The starting design, a 67-residue minibinder, laid two helices against a largely helical surface of its target, geranyl transferase from Alphaproteobacteria.

Target sequence: MKNRLIKNTKKIDKFLINFLKQQKSSLLVKPMKYGVISGGKKIRSTIIFDIGKIFKLNEKRLINICAAVECIHSYSLIHDDLPCMDNDDFRRGKLSTHRKFGEATAVLAGSSLLTLAFEIITSKKNNLSSRQKSEIINLLANCSGHTDSYRFWFF

Starting binder sequence: MRRITWEELREGQTPLMRIPAFLWREDLGGDLSPEQQEEYERRKAEGEELLVEYLREYWDILVEENQ

Folding the sequences together gives this model.
């Protein structure tokens, strides 16, 4: 498990850095990277990859989904740390996003990570049909929305 | 650490489990034969066991991140 966590963290971080590089630069790229890169162990991505092995799915097919899940997870943490939420100054041993970049920037960076997840899922460079993309987006929206947000992150 | 029951896992099914399972069904055309449905259930059960192992091993990290 531990070696796979390190390997998968590098894969997902590299994927996200390259994905953002291919987009127009903005003032939000730096705070978005701060929230999603180099912070966590990507346990959720590793779970998806390992369950994907059980179902004999290729990792290259799952990497977009893993990256999107990590973006949604990081969005939720950035917003949860805000003063109007949990009011946390630190996350993963470093300043919370709003302490480093300001509250307004952190709100926008969190929202932009959520919308980036949809861009990643709908990217033409994955091996997913339009129906599969639609169903995965619906599933992630339900799990991250008002009905199920605790259950999504608990698992 | 609170132990998660199998019933809680099934009722609330995480996208971490549901997405690979969905893709496997879709790759087979969606309408599974009885043999394919049995295989689906075996793989799903194996995945649920693995998810429990991750919860046991990394409980503190997962709980801290989900405040």
């Amino acid at each position: 498990m531990k070696n796979r966590l390190i390997k998968n963290t590098k894969k997902i971080d590299k994927f996200l850095i390259n994905f953002l590089k291919q987009q127009k630069s903005s003032l939000l790229v730096k705070p978005m990277k701060y929230g999603v890169i180099s912070g966590g162990k990507k346990i959720r991505s590793t779970i998806i990859f390992d369950i994907g092995k059980i179902f004999k799915l290729n990792e290259k097919r799952l990497i977009n989904i893993c990256a999107a899940v990590e973006c949604i997870h990081s969005y939720s943490l950035i917003h949860d740390d805000l003063p109007c939420m949990d009011n946390d100054d630190f996350r993963r041993g470093k300043l919370s996003t709003h302490r480093k970049f300001g509250e307004a920037t952190a709100v926008l960076a969190g929202s932009s990570l959520l919308t980036l997840a949809f861009e990643i899922i709908t990217s033409k460079k994955n091996n997913l049909s339009s129906r599969q993309k639609s169903e995965i987006i619906n599933l992630l929206a339900n799990c991250s929305g008002h009905t199920d947000s605790y259950r999504f992150w608990f698992f | 650490m609170r132990r998660i029951t199998w019933e809680e896992l099934r009722e609330g099914q995480t996208p971490l489990m549901r997405i690979p399972a969905f893709l496997w069904r879709e790759d087979l055309g969606g309408d599974l034969s009885p043999e394919q449905q049995e295989e689906y259930e075996r793989r799903k059960a194996e995945g649920e066991e693995l998810l429990v192992e991750y919860l046991r091993e990394y409980w503190d990290i997962l709980v801290e991140e989900n405040q």

The binder's first helix set Leu16, Ile19 and Leu23 against hydrophobic target side chains, while its second ran past target Ile54, Ile47 and Ile43 toward Arg44 and Arg92. All structures and effects described here came from computer prediction, and none was confirmed by experiment. Throughout, replaced residues belong to the binder and their contact partners to the target.

The first mutant combined G12Q, P20E, L51M and E53Y. Pro20 had rested on Ile51 and Leu51 on Ile47, while Glu53 grazed Met1 and Gly12 had no steady partner. It ranked worse than the start. Tyr53 settled on Met1, and Gln12 and Met51 made only glancing contacts. Glu20 lay among Ile48, Ile51, Phe55 and Leu57, where burying a carboxylate was probably costly.

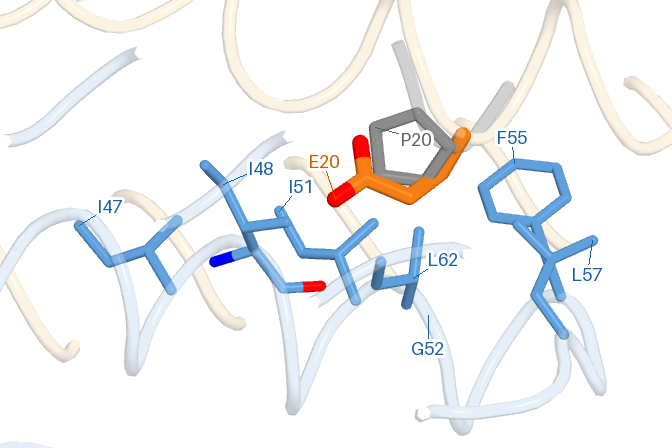
P20E near target Ile48, Ile51, Phe55 and Leu57, with the old side chain gray, the new one orange and target residues blue. The close-ups each come from a single predicted structure, whose polar contacts are dashed; some don't hold up in repeat predictions, and the text doesn't count them.

T14V, I19E and K44P came next. Thr14 had touched Phe155, Ile19 had nestled among Ile65, Ile136, Leu139 and Leu140, and Lys44 had brushed Phe55. Predicted binding was greatly weakened, and no reliable pose emerged. A charge in the hydrophobic pocket and a proline within the second helix were both plausible causes.

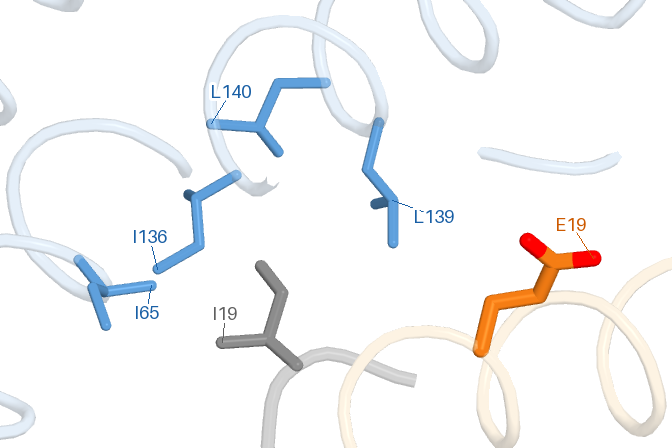
I19E, overlaid on the earlier pose, with target Ile65, Ile136, Leu139 and Leu140.

The conservative set I4V, E11D and Y58F altered Ile4, on Phe155, the unengaged Glu11, and Tyr58, on Met1, Leu5 and Ile43. The ranking was essentially unchanged. Val4 moved to Phe152, Asp11 stayed free and Phe58 kept the tyrosine's partners, suggesting that the hydroxyl contributed little.

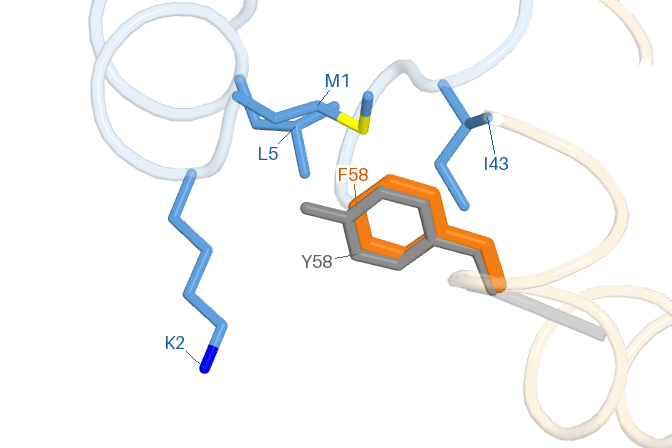
Y58F beside target Met1, Leu5 and Ile43.

G12P, E65Y and N66L changed the free Gly12 and the binder's polar end. Glu65 had formed salt bridges with Arg44 and Arg92 and a hydrogen bond with His73, and Asn66 had hydrogen-bonded to Arg44. The mutant was inferior by the score. Pro12 found no partner, Tyr65 only skimmed Arg91, and Leu66 met Trp153. The new nonpolar contact apparently could not repay the lost polar network.

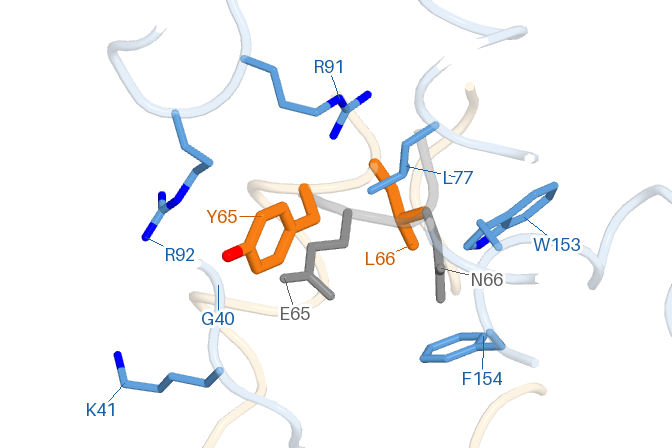
E65Y and N66L near target Arg91, Arg92 and Trp153.

In the mutant with A21G, L23K and L62S, the original residues had all made nonpolar contacts: Ala21 with Phe55, Leu23 with Leu57, Leu128 and Gln132, and Leu62 with Ile43. It ranked far worse and could not be placed with confidence. Both leucine replacements put polar groups against hydrophobic surface, and glycine may have loosened the helix.

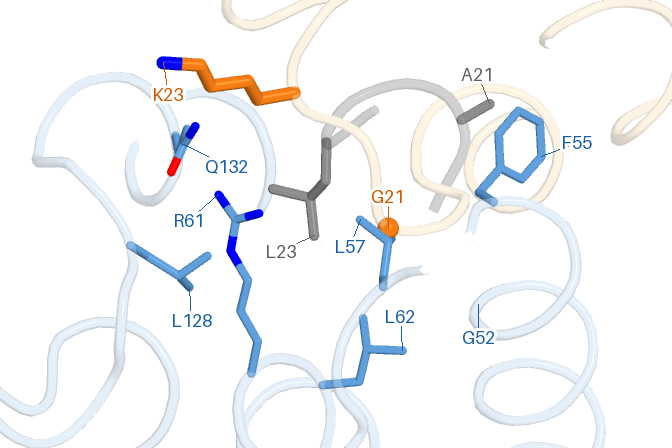
L23K and A21G, overlaid on the earlier pose, with target Phe55, Leu57, Leu128 and Gln132.

E26D, R43T and E53W followed. Glu26 had paired with Arg131, and Glu53 had grazed Met1. Arg43 had lain on Ile54 and Phe55, hydrogen-bonding to the Ile54 backbone close to the like-charged Lys56. Predicted binding hardly moved. Asp26 kept the salt bridge and hydrogen-bonded to Gln132, and Trp53 covered Met1. Thr43 shed both the hydrogen bond and the repulsion, so gains and losses may have cancelled.

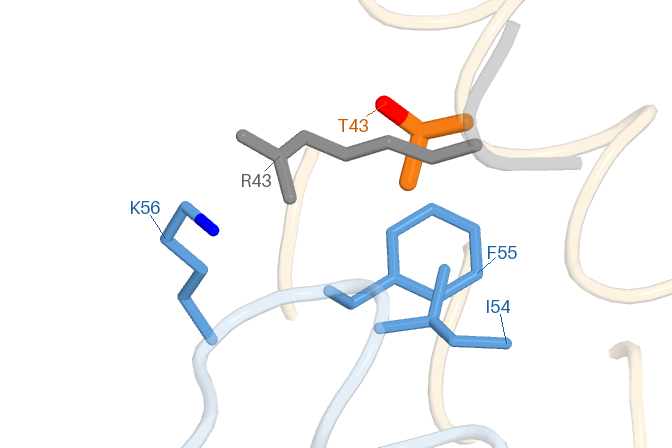
R43T beside target Ile54, Phe55 and Lys56.

P15A, Y58Q and W59Y replaced Pro15, which sat on Cys143 and Phe152, Tyr58, on Met1, Leu5 and Ile43, and the unengaged Trp59. The combination was computed to be unfavorable. The pose shifted, with Tyr59 reaching Ile43, Gln58 losing Met1 and Ala15 barely meeting Cys143. Losing the fit of the proline ring may have contributed.

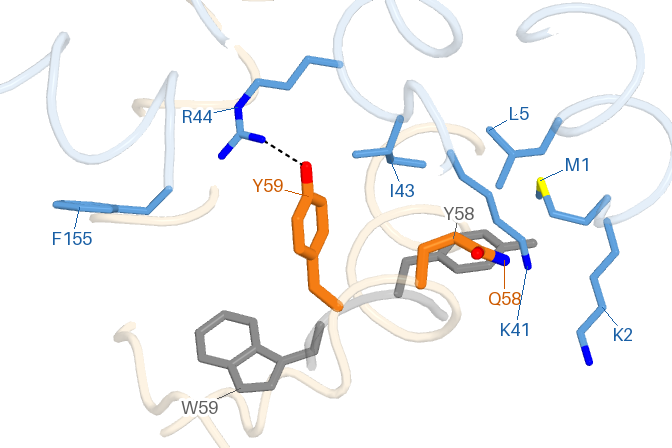
Y58Q and W59Y near target Met1, Leu5 and Ile43.

Another mutant joined M17L, R43K and Y58E. Met17 had touched Ile51 and Phe55, Arg43 had bonded to the Ile54 backbone near Lys56, and Tyr58 had covered Met1, Leu5 and Ile43. These replacements were predicted to improve binding, and the mutant became the current lead. Leu17 retained Ile51, and Lys43 kept the hydrogen bond without crowding Lys56. Glu58 stayed on Ile43 and formed a salt bridge with Lys41, which neutral side chains could not do. Better charge matching was a likely reason, although no replacement was tested alone.

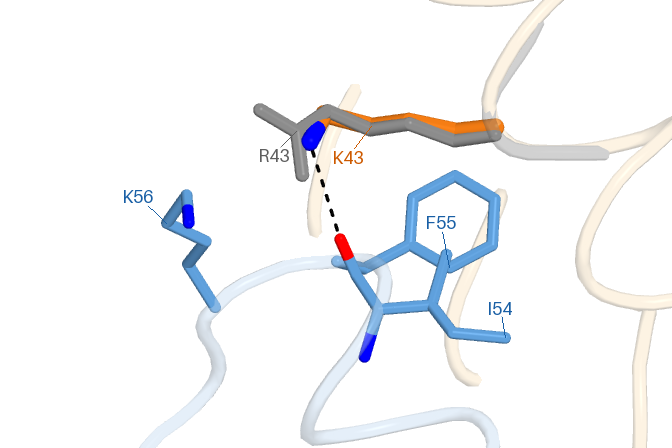
R43K beside target Ile54, Phe55 and Lys56.

On this background came L16Q, A21R, L23N and K44M. Leu16 had lain against Arg44, Ile47 and Ile48, and Leu23 against Leu57, Leu128 and Gln132, while Ala21 touched Phe55 and Lys44 brushed it. Predicted binding was severely impaired, leaving no dependable pose. The amides probably suited the leucines' hydrophobic sites poorly, and arginine may have been too bulky for the alanine's place.

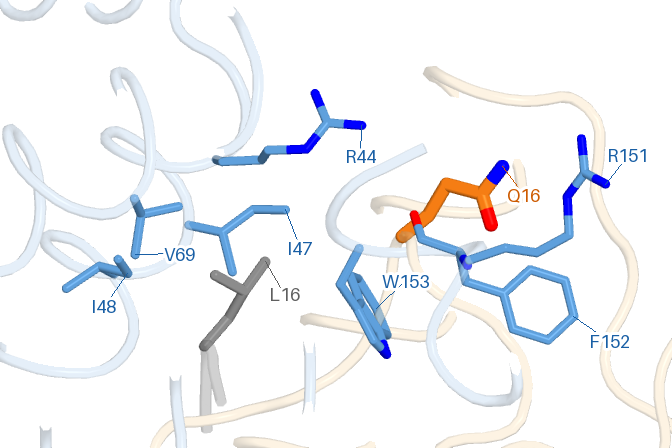
L16Q, overlaid on the earlier pose, with target Arg44, Ile47 and Ile48.

I4E, P15R and E26R changed the now unengaged Ile4, Pro15, then on Leu139, Cys143 and Trp153, and Glu26, the partner of Arg131. The mutant ranked worse than the current lead. In a shifted pose, Glu4 grazed Arg151, Arg15 paired with Asp148, and Arg26 paired with Glu135 but approached Arg131. Repulsion and reduced nonpolar contact may have outweighed the new salt bridges.

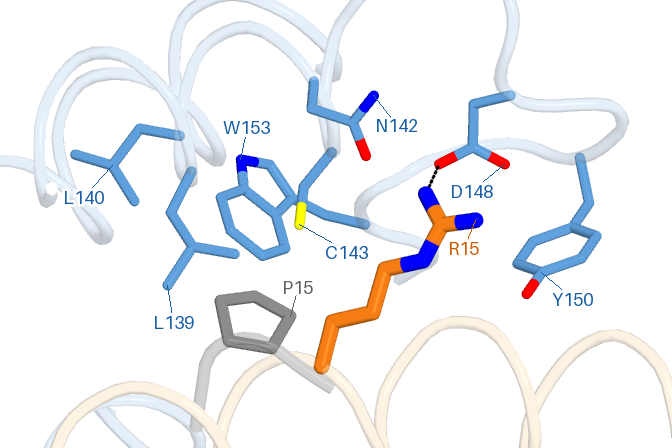
P15R near target Leu139, Cys143, Asp148 and Trp153.

Next were T14L, L23H and W59Y. In the current lead Thr14 was free, Leu23 met Leu57, Leu128 and Gln132, and Trp59 touched Ile43 and Ile47. By the score, this mutant was far inferior. Leu14 stayed free, and Tyr59 left Ile47 but hydrogen-bonded to Arg44. His23 made a backbone hydrogen bond with Gln132 yet lost Leu128, suggesting that a polar ring fitted this site badly.

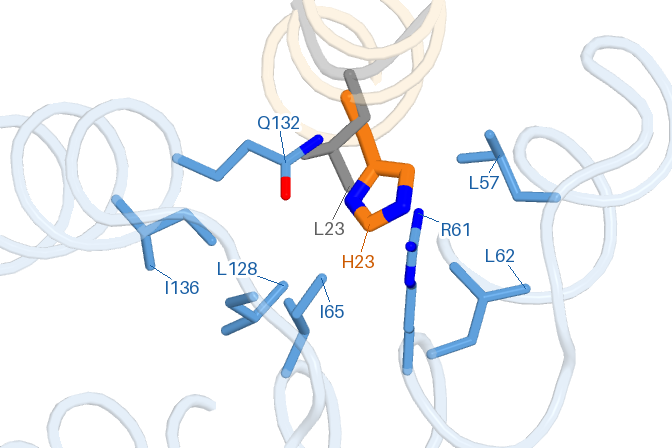
L23H among target Leu57, Leu128 and Gln132.

K43I, L51M and W59L affected Lys43, bonded to the Ile54 backbone, Leu51, on Ile51, and Trp59, on Ile43 and Ile47. The score remained about level. The binder shifted, bringing its Ile43 onto Asp50, Ile51 and Ile54, Met51 onto Ile43, Arg44 and Trp153, and Leu59 onto Phe155. One set of contacts had seemingly been traded for an equivalent one.

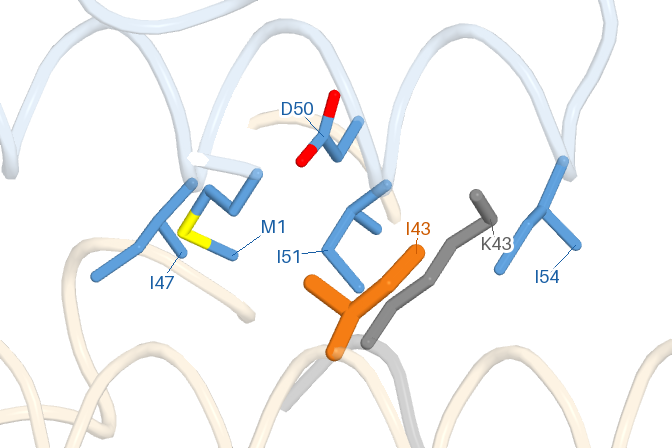
K43I, with the old binder overlaid on the new pose, near target Asp50, Ile51 and Ile54.

L23F, K43T and I61F replaced Leu23 in its pocket by Leu57 and Leu128, the backbone-bonded Lys43, and Ile61, which had no steady partner. They were predicted to weaken binding. Phe23 reached further, to Leu62 and Ile65, but neighboring Phe22 lost target Ile136. Thr43 gave up the hydrogen bond, and Phe61 found nothing. The larger ring may have disturbed the fit, since threonine at 43 had been tolerated earlier.

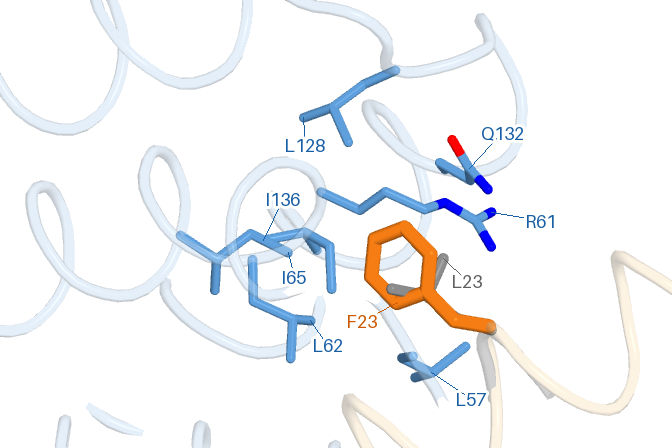
L23F among target Leu57, Leu62, Ile65, Leu128 and Gln132.

E11A, K44F, L50V and I61E were then combined. Glu11 and Ile61 had lacked steady partners, Lys44 had brushed Phe55, and Leu50 had touched Asp50 and Ile51. The set was computed to be favorable and became the current lead. Ala11 met Tyr150, Val50 lay on Ile51 and Ile54, and Phe44 still only brushed Phe55. Glu61 touched Ile43 and joined binder Glu58 in pairing with Lys41. That salt bridge plausibly helped, though its share could not be separated.

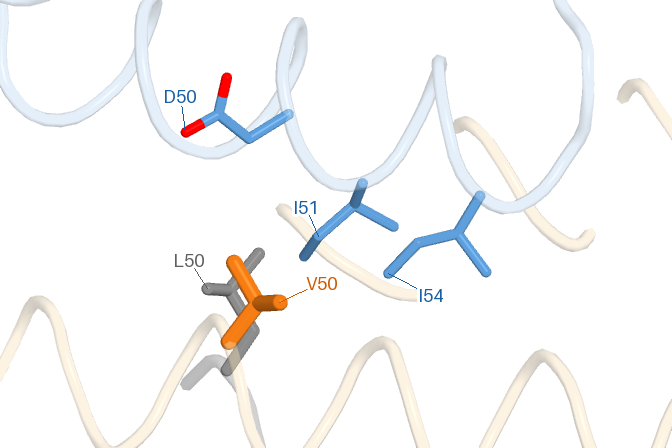
L50V beside target Asp50, Ile51 and Ile54.

E46D, V50Y, E61G and E65N ran along the second helix. Glu46 and Val50 had both touched Ile54, Glu61 had paired with Lys41, and Glu65 with Arg44 and Arg92. The mutant ranked worse. Tyr50 gained a hydrogen bond to Asp50, but Asp46 barely reached Ile54, and Gly61 and Asn65 lost all steady contact. The missing salt bridges were the likeliest cost.

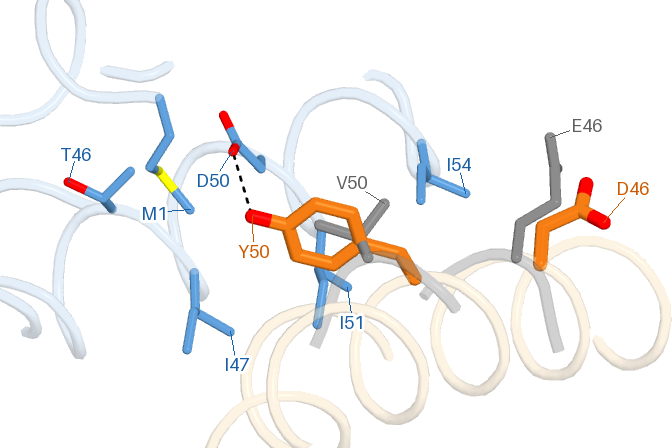
V50Y and E46D near target Ile47, Asp50, Ile51 and Ile54.

E8D, D27L, L55I and E58V altered Glu8, on Tyr150 and Trp153, Asp27, bonded to Arg61 and Gln132, Leu55, which grazed Ile47, and Glu58, paired with Lys41. Together they were predicted to impair binding greatly. Asp8 and Ile55 made no steady contact, Leu27 only skimmed Leu57 and Arg61, and Val58 kept just Ile43. Removing acids that faced basic residues probably accounted for much of the loss.

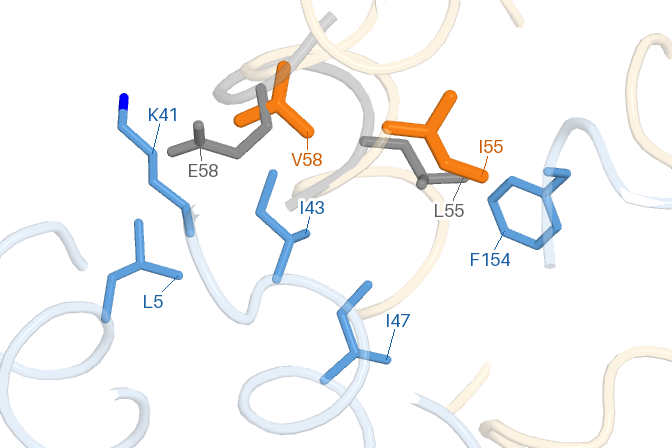
E58V and L55I near target Lys41, Ile43 and Ile47.

The best design overall carried M17L, R43K and Y58E together with E11A, K44F, L50V and I61E. It ranked far better than the start, and its interface was predicted with confidence.

Final binder sequence: MRRITWEELRAGQTPLLRIPAFLWREDLGGDLSPEQQEEYERKFAEGEEVLVEYLREEWDELVEENQ

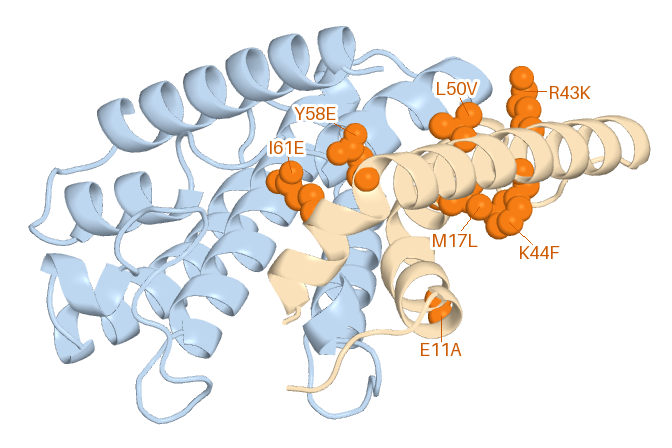
The final complex, with the target pale blue, the binder pale orange and the side chains that differ from the start as orange spheres.

The predictions, all drawn from grouped replacements, favored a hydrophobic center bordered by acids. On the binder's first helix, that meant proline at 15 and aliphatic side chains at 16, 19 and 23, facing target Ile47, Ile48, Ile65, Leu139, Leu57 and Leu128, with small nonpolar residues at 20 and 21. Around this center they favored carboxylates at binder positions 26 and 27 for target Arg131 and Arg61, at 58 and 61 for Lys41, and at 65 for Arg44 and Arg92. Binder position 43 accepted several side chains, with lysine in the best design. The changes to avoid were polar or charged groups in the center, an aromatic ring at 23, and loss or reversal of the bordering negative charges.